# Fitting a nanobody to a bacterial phospholipid transport protein

The target is the phospholipid transport system transporter-binding protein of Undibacterium, or possibly one domain of it.

Target sequence: MYTVTGELSHDNANAVVAAGLSAIAAGQSAFDLSALTKIDSSAVAVMIAWQRQAIQKGVQLQFSGYSASLLSLLALYGLNEQFQLHTPERH

Starting nanobody (VHH, 116 residues): QVQLQESGGGLVQAGGSLRLSCVASGRLSSSTLSVWFRQAPGKERKFVAAIWGDAALYAESVKGRFTISRDNAKNTVHLQMNSLKPEDTAVYYCHSHDFSTDEEYWGKGTQVTVSS

The predicted pose of the binder on its target:
Amino acid sequence: MYTVTGELSHDNANAVVAAGLSAIAAGQSAFDLSALTKIDSSAVAVMIAWQRQAIQKGVQLQFSGYSASLLSLLALYGLNEQFQLHTPERH
Amino acid sequence: QVQLQESGGGLVQAGGSLRLSCVASGRLSSSTLSVWFRQAPGKERKFVAAIWGDAALYAESVKGRFTISRDNAKNTVHLQMNSLKPEDTAVYYCHSHDFSTDEEYWGKGTQVTVSS
Repeated sequence: MYTVTGELSHDNANAVVAAGLSAIAAGQSAFDLSALTKIDSSAVAVMIAWQRQAIQKGVQLQFSGYSASLLSLLALYGLNEQFQLHTPERH
Repeated sequence: QVQLQESGGGLVQAGGSLRLSCVASGRLSSSTLSVWFRQAPGKERKFVAAIWGDAALYAESVKGRFTISRDNAKNTVHLQMNSLKPEDTAVYYCHSHDFSTDEEYWGKGTQVTVSS
């Protein structure tokens, strides 16, 4: 599992993209977003960049720990179906 | 307010092709996320394709048939639609978001109708 940390914002987007791409190259496919402290619309672009690389490598990314704010941003663009989003459900 | 102008819609027979264009009145850059989505009457809006930098992502229903591209010099986003099907019939919307300014840009949509 790869834990994403810090801000997911325009000022930090390229660094966040690069770190996630390195994790995919190292064989990680489960991304935990619960430690992110600030999220704006650039999160959508970052996730697109990660997903494209994962598809090229034949890897299915799974995302968990995302905020309601991020889910709302994805829904705004109609992208919530394009990602494997782990929604809290009862065992 | 920056505006987007869609064009290229129309009536086409199944198996045909259309090329949609979305011209921005403001600057498009590598910091801009551009999205095409579509909405048929009485249905929810659906994602079609997105592009950010060189990264493009497609809905499974259009993968291999549609291609999104961007020409930053002309502030234009394109959607090349090949092998069109009746289920592709919808109003197609171009939407862009510039992350450096946090500004959103909207189009009014262009109708695509695919007859069998």

The site is mostly helical. It includes the target's S41 to I55 stretch, with H10 and V17 on one flank and L76 to F83 on the other. Numbering runs sequentially along each chain and follows no antibody scheme.

Nothing here has been tested at the bench: the structures and all effects on binding are model predictions. Each round makes one or more substitutions in the template, the best nanobody so far, and compares the result with it.

## CDR3 beside target H10 and S41

Round 1. What does F99M+D102R do in CDR3?

Prediction: The pair ranks level with the starting design, which remains the template. F99 lies against target H10, S41, S42 and A45, and methionine keeps all but H10. R102 trades the aspartate's hydrogen bond with target S41 for one with H10, but brings a positive charge near target K38. Binder W106 also reaches target L76. These gains and losses may cancel.

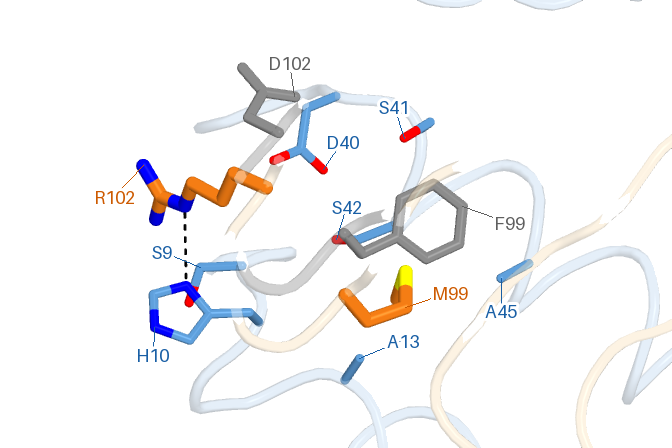
F99M+D102R near target H10, S41, S42 and A45, with old side chains gray, new ones orange and target residues blue. Each close-up shows one of several predicted models, with close polar atoms joined by dashes; the text follows the consensus of the predictions, so the two can differ.

Round 2. How does S100N fare in the same loop?

Prediction: It ranks worse. The small serine rests against target H10, and with asparagine the model cannot place the nanobody reliably. Space may be tight here, though there are no new contacts to confirm that.

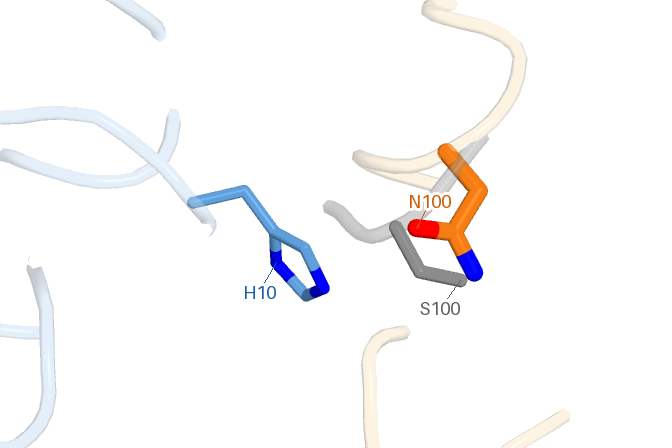
S100N beside target H10.

Round 3. What follows from adding a hydroxyl with F99Y?

Prediction: The substitution is computed to be unfavorable. The phenylalanine's contacts with target H10, S41, S42 and A45 give way to an uncertain binding mode. A longer, more polar ring may be hard to accommodate.

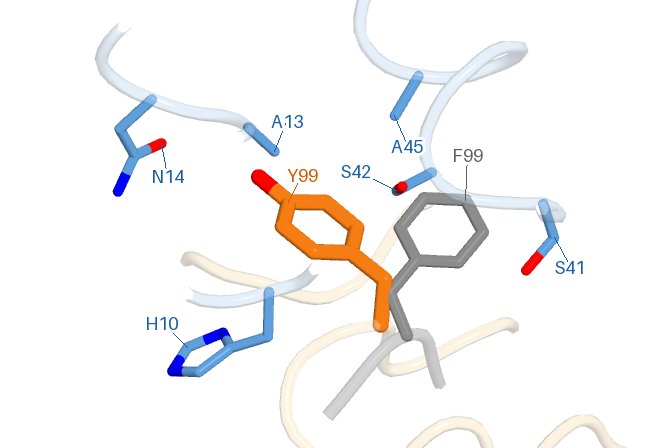
F99Y with target H10, S41, S42 and A45.

Round 4. And an aliphatic side chain at that position, F99L?

Prediction: This is expected to enhance affinity, and it becomes the template. Leucine keeps target S41 and S42 while giving up H10 and A45, and binder W106 gains contact with target L76. A compact side chain may let CDR3 settle more comfortably, even though it touches less of the target.

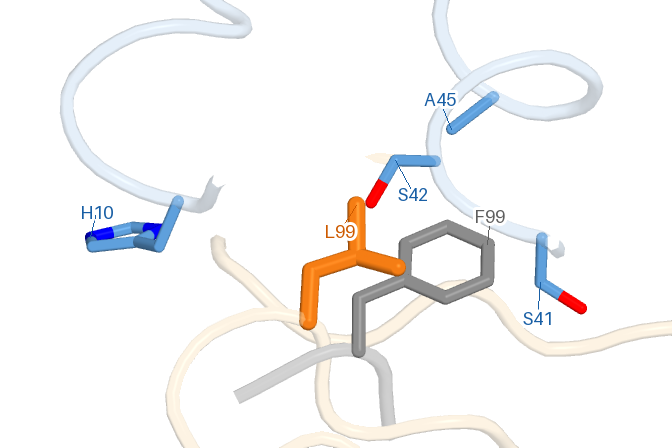
F99L with target H10, S41, S42 and A45.

Round 5. What happens with A56E+L99Y, in CDR2 and CDR3?

Prediction: The pair ranks worse. Position 56 only grazes target R52, before and after, so the glutamate gains no salt bridge. Y99 recovers target H10 and A45 and hydrogen-bonds to S41, including its backbone. The richer contacts do not explain the decline. It agrees with round 3, although E56 may share responsibility.

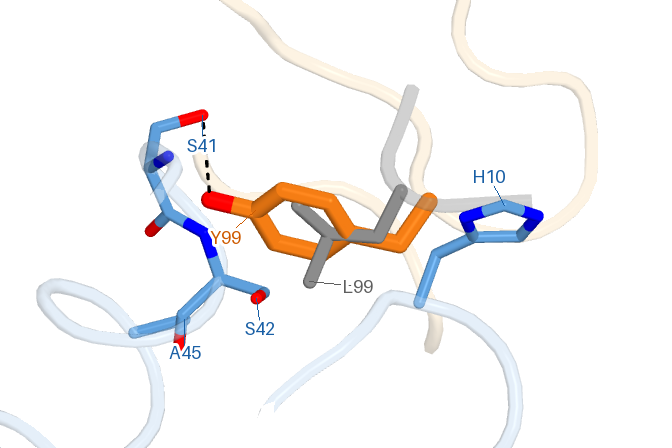
L99Y with target H10, S41, S42 and A45.

## Target Y77 and the CDR3 rim

Round 6. How does H95F, at the base of CDR3, compare?

Prediction: The ranking barely moves, and H95 stays. Phenylalanine keeps the histidine's contact with target Y77 but cannot form its hydrogen bond. Binder H97 supplies one instead and L33 gains contact with the same tyrosine, while binder R45 and W106 lose target L76. The hydrogen bond from position 95 therefore seems dispensable.

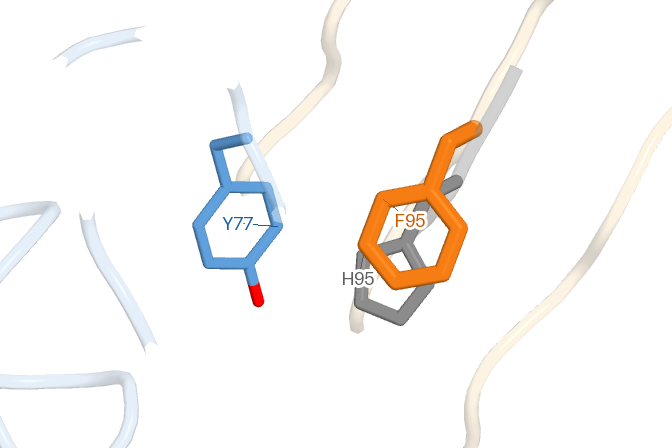
H95F beside target Y77.

Round 7. What about V35T in CDR1?

Prediction: It is expected to reduce affinity. V35 touches target Y77, and the threonine variant finds no dependable fit. Because the two side chains have nearly the same shape, the likely cost is a hydroxyl where a methyl group suited the aromatic neighbour.

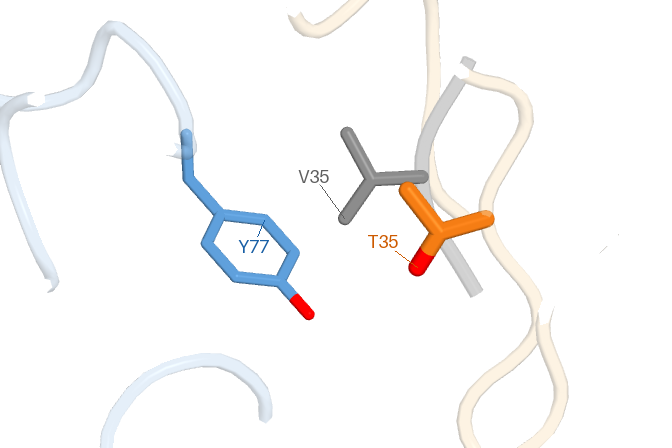
V35T beside target Y77.

Round 8. Where does L33K+S100N, in CDR1 and CDR3, rank?

Prediction: Far worse than the template. L33 meets the nonpolar target residues V44 and A45, S100 meets target H10, and the variant's placement is unresolved. S100N was already unfavorable alone. Burying a lysine charge plausibly adds to the damage, but L33K is not tested separately.

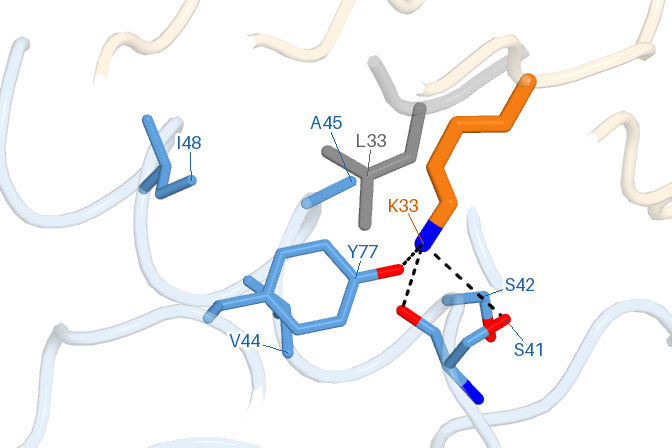
L33K among target V44, A45, I48 and Y77.

Round 9. What is the effect of S100G+D102N within CDR3?

Prediction: The combination is computed to be unfavorable, with no trustworthy arrangement of the complex. Glycine removes the side chain that touches target H10 and may loosen the loop. D102 has no persistent target contact in this template, but its charge could matter indirectly, so the cause cannot be assigned.

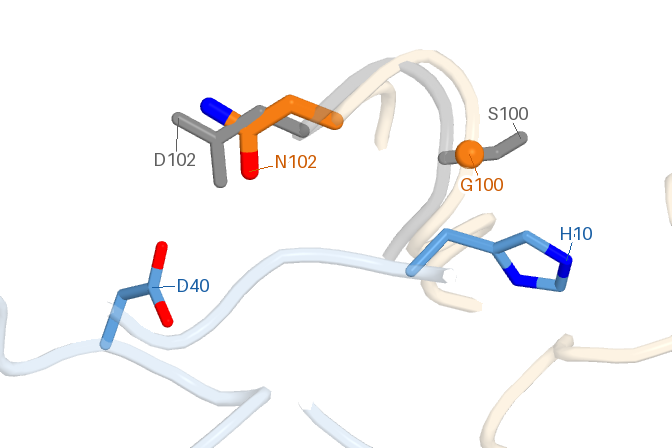
S100G+D102N near target H10 and D40.

## The helical face under CDR2 and CDR3

Round 10. How does the exchange L57M in CDR2 turn out?

Prediction: It ranks far worse. L57 nestles against target I48, Q51 and Q82, whereas the methionine variant has no well-defined position on the target. Both residues are hydrophobic, so leucine's branched shape may be what counts.

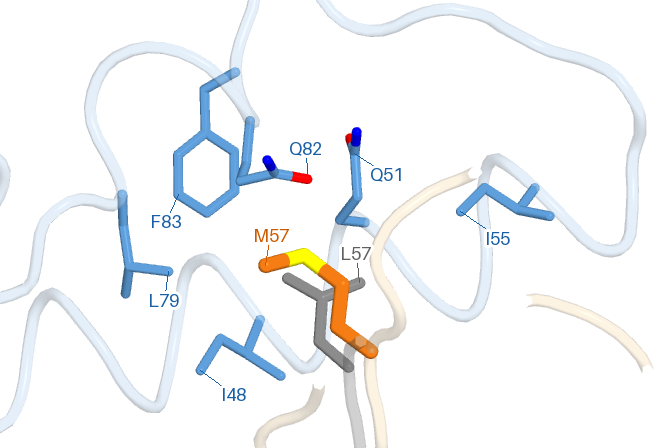
L57M with target I48, Q51, Q82 and F83.

Round 11. What does A50E do in CDR2?

Prediction: A large loss of affinity is expected. A50 only brushes target I48, and with glutamate the model no longer settles on a complex. A lightly touching residue can still have little room, and this one probably cannot hold a larger, charged group beside a hydrophobic surface.

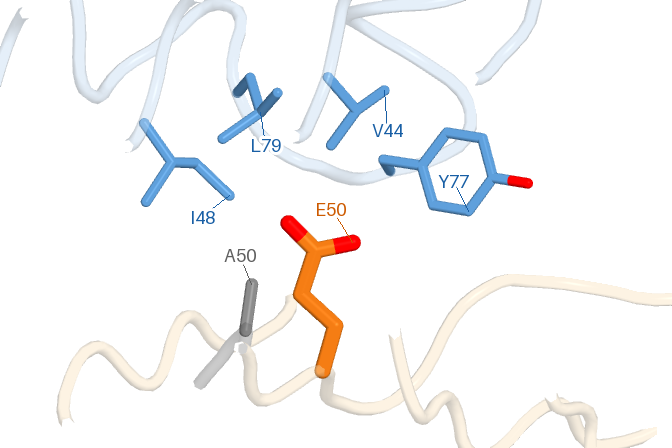
A50E near target V44, I48, Y77 and L79.

Round 12. How does H97K in CDR3 perform?

Prediction: It ranks better and is carried forward. Like histidine, lysine touches target S41 and hydrogen-bonds to it. Binder L33 gains target Y77, but H95 loses its hydrogen bond to that residue, and binder R45 and L99 lose target L76 and S42 respectively. A flexible donor may suit this polar spot, though the contacts offer no clear explanation.

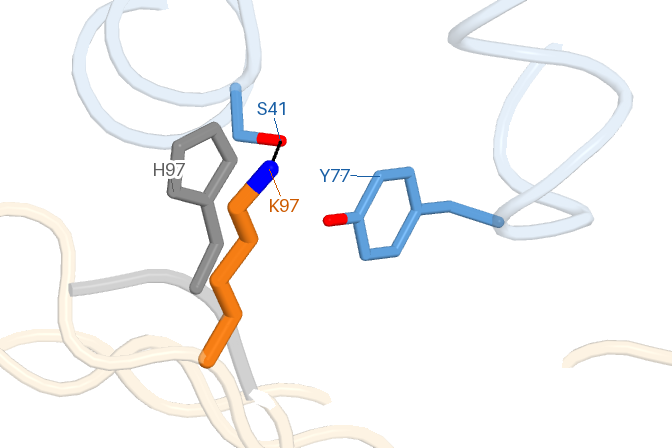
H97K with target S41 and Y77.

Round 13. What comes of A59S in CDR2?

Prediction: It is computed to be neutral, and the template is unchanged. Alanine and serine both skim target Q82, so the added hydroxyl appears to have little to gain or disturb.

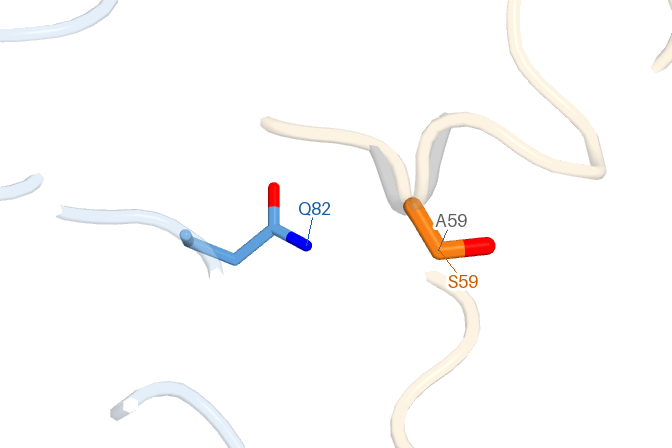
A59S beside target Q82.

Round 14. What happens with W52M, also in CDR2?

Prediction: The substitution is computed to be strongly unfavorable. W52 spans target A13, V17, A45 and A49, and without it the binding mode becomes uncertain. A slender methionine probably cannot cover this nonpolar patch as the broad indole ring does.

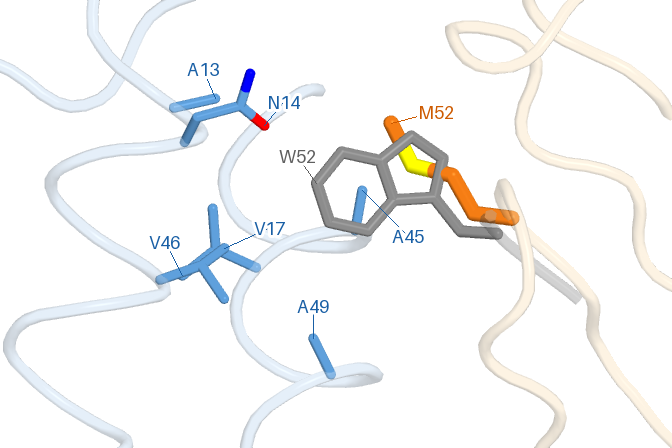
W52M over target A13, V17, A45 and A49.

Round 15. How do the neighbouring CDR2 substitutions L57F+Y58I fare?

Prediction: They rank worse. F57 keeps target I48 and Q51 and exchanges F83 for I55, L79 and Q82, while I58 loses the tyrosine's faint touch on target Q82. Binder H95, L99 and W106 regain contacts, but L33 loses target Y77 and binder D54 loses its salt bridge with target R52. The larger ring may shift CDR2, although Y58I could also be responsible.

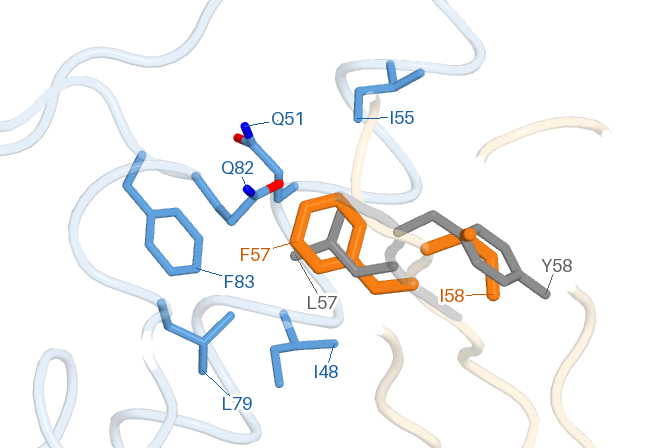
L57F+Y58I near target I48, Q51, I55, L79, Q82 and F83.

## Across the three loops

Round 16. What does L33F+L99F do in CDR1 and CDR3?

Prediction: It is expected to reduce affinity. F33 adds target V44, A45 and I48 to the leucine's contact with Y77, and F99 reaches target H10, S42 and A45 as well as S41. Binder K46 gains a salt bridge with target E81, and binder F47 a backbone hydrogen bond with target G78. However, binder D54 loses both its salt bridge and its backbone hydrogen bond with target R52. The rings may tilt the nanobody, though neither is isolated here.

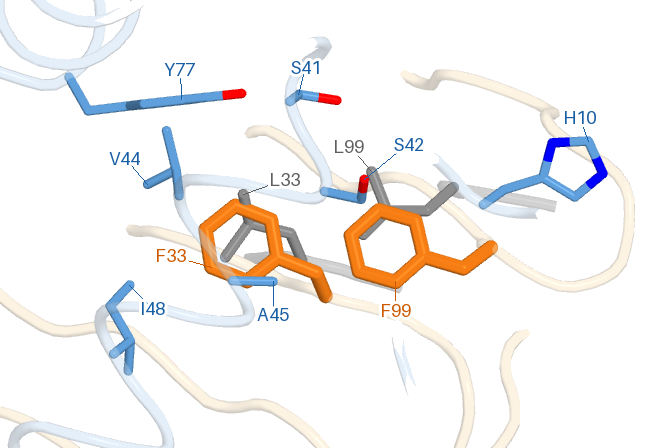
L33F+L99F with target H10, S41, S42, V44, A45, I48 and Y77.

Round 17. Where does W52L+A55L leave CDR2?

Prediction: The variant ranks far worse, and the model cannot say how it sits. Leucine at 52 offers less surface to target A13, V17, A45 and A49, while leucine at 55 may crowd target A49 and R52, which the alanine touches. Round 14 suggests that losing tryptophan could be enough, leaving the effect of A55L unknown.

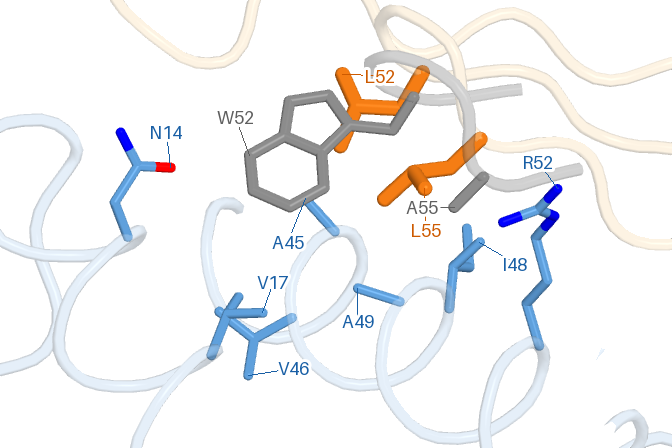
W52L+A55L near target V17, A45, A49 and R52.

Round 18. What is the result of L57G in CDR2?

Prediction: It is computed to be highly unfavorable, and no reliable complex emerges. Glycine has nothing to replace leucine's contacts with target I48, Q51 and F83. Together with the methionine and phenylalanine variants, this suggests a need for both the right volume and the right shape.

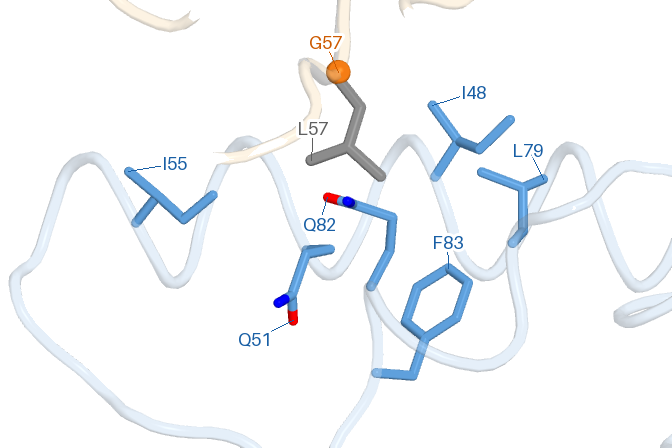
L57G, laid onto the earlier design's pose, with target I48, Q51 and F83.

Round 19. How does T32V+E104G, in CDR1 and CDR3, compare?

Prediction: The pair ranks better and becomes the template. Neither position holds a lasting contact with the target, before or after, though binder L99 regains target S42. The benefit may come from loop shape or the removal of a negative charge, and neither substitution can take the credit alone.

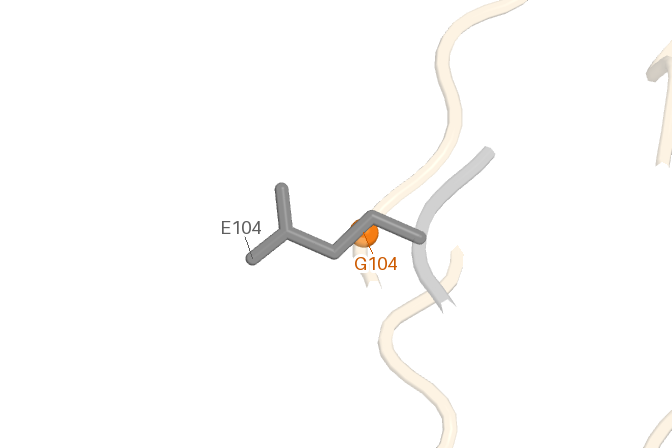
E104G, with no target residue close enough to be drawn.

## What this target wants

The best design overall carries T32V+H97K+L99 in place of the starting T32, H97 and F99, together with E104G. It ranks far better than the starting nanobody, and its predicted interface is moderately confident.

Final sequence: QVQLQESGGGLVQAGGSLRLSCVASGRLSSSVLSVWFRQAPGKERKFVAAIWGDAALYAESVKGRFTISRDNAKNTVHLQMNSLKPEDTAVYYCHSKDLSTDEGYWGKGTQVTVSS

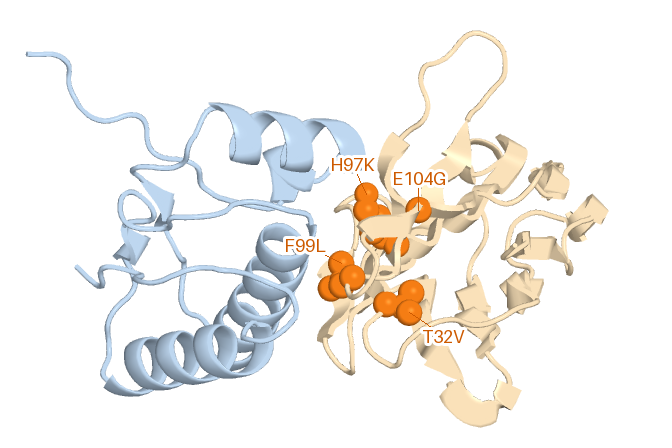
The whole final complex, with the target pale blue, the binder pale orange and side chains that differ from the start as orange spheres.

The predictions favor a closely fitted hydrophobic CDR2: a broad W52 over target A13, V17, A45 and A49, a branched L57 against target I48, Q51 and F83, and a small A50. Beside them, binder A55 and D54 meet target R52, and both variants seen to lose the D54 salt bridge rank worse.

Around target Y77, they favor nonpolar L33 and V35, with either histidine or phenylalanine at binder position 95. Framework F37 also touches that tyrosine, and framework F47 covers target G78, L79 and Q82, though neither is varied. At the polar edge, the preference is for a flexible K97 and a compact L99 by target S41, and a small S100 by target H10. V32 and G104 are favored as a pair.

The predictions argue against charged or polar groups on the nonpolar face, smaller replacements for W52, any of the tested replacements for L57, and aromatic rings at position 99. They also caution against adding bulk just to touch more of the target, since several variants that gain contacts rank worse.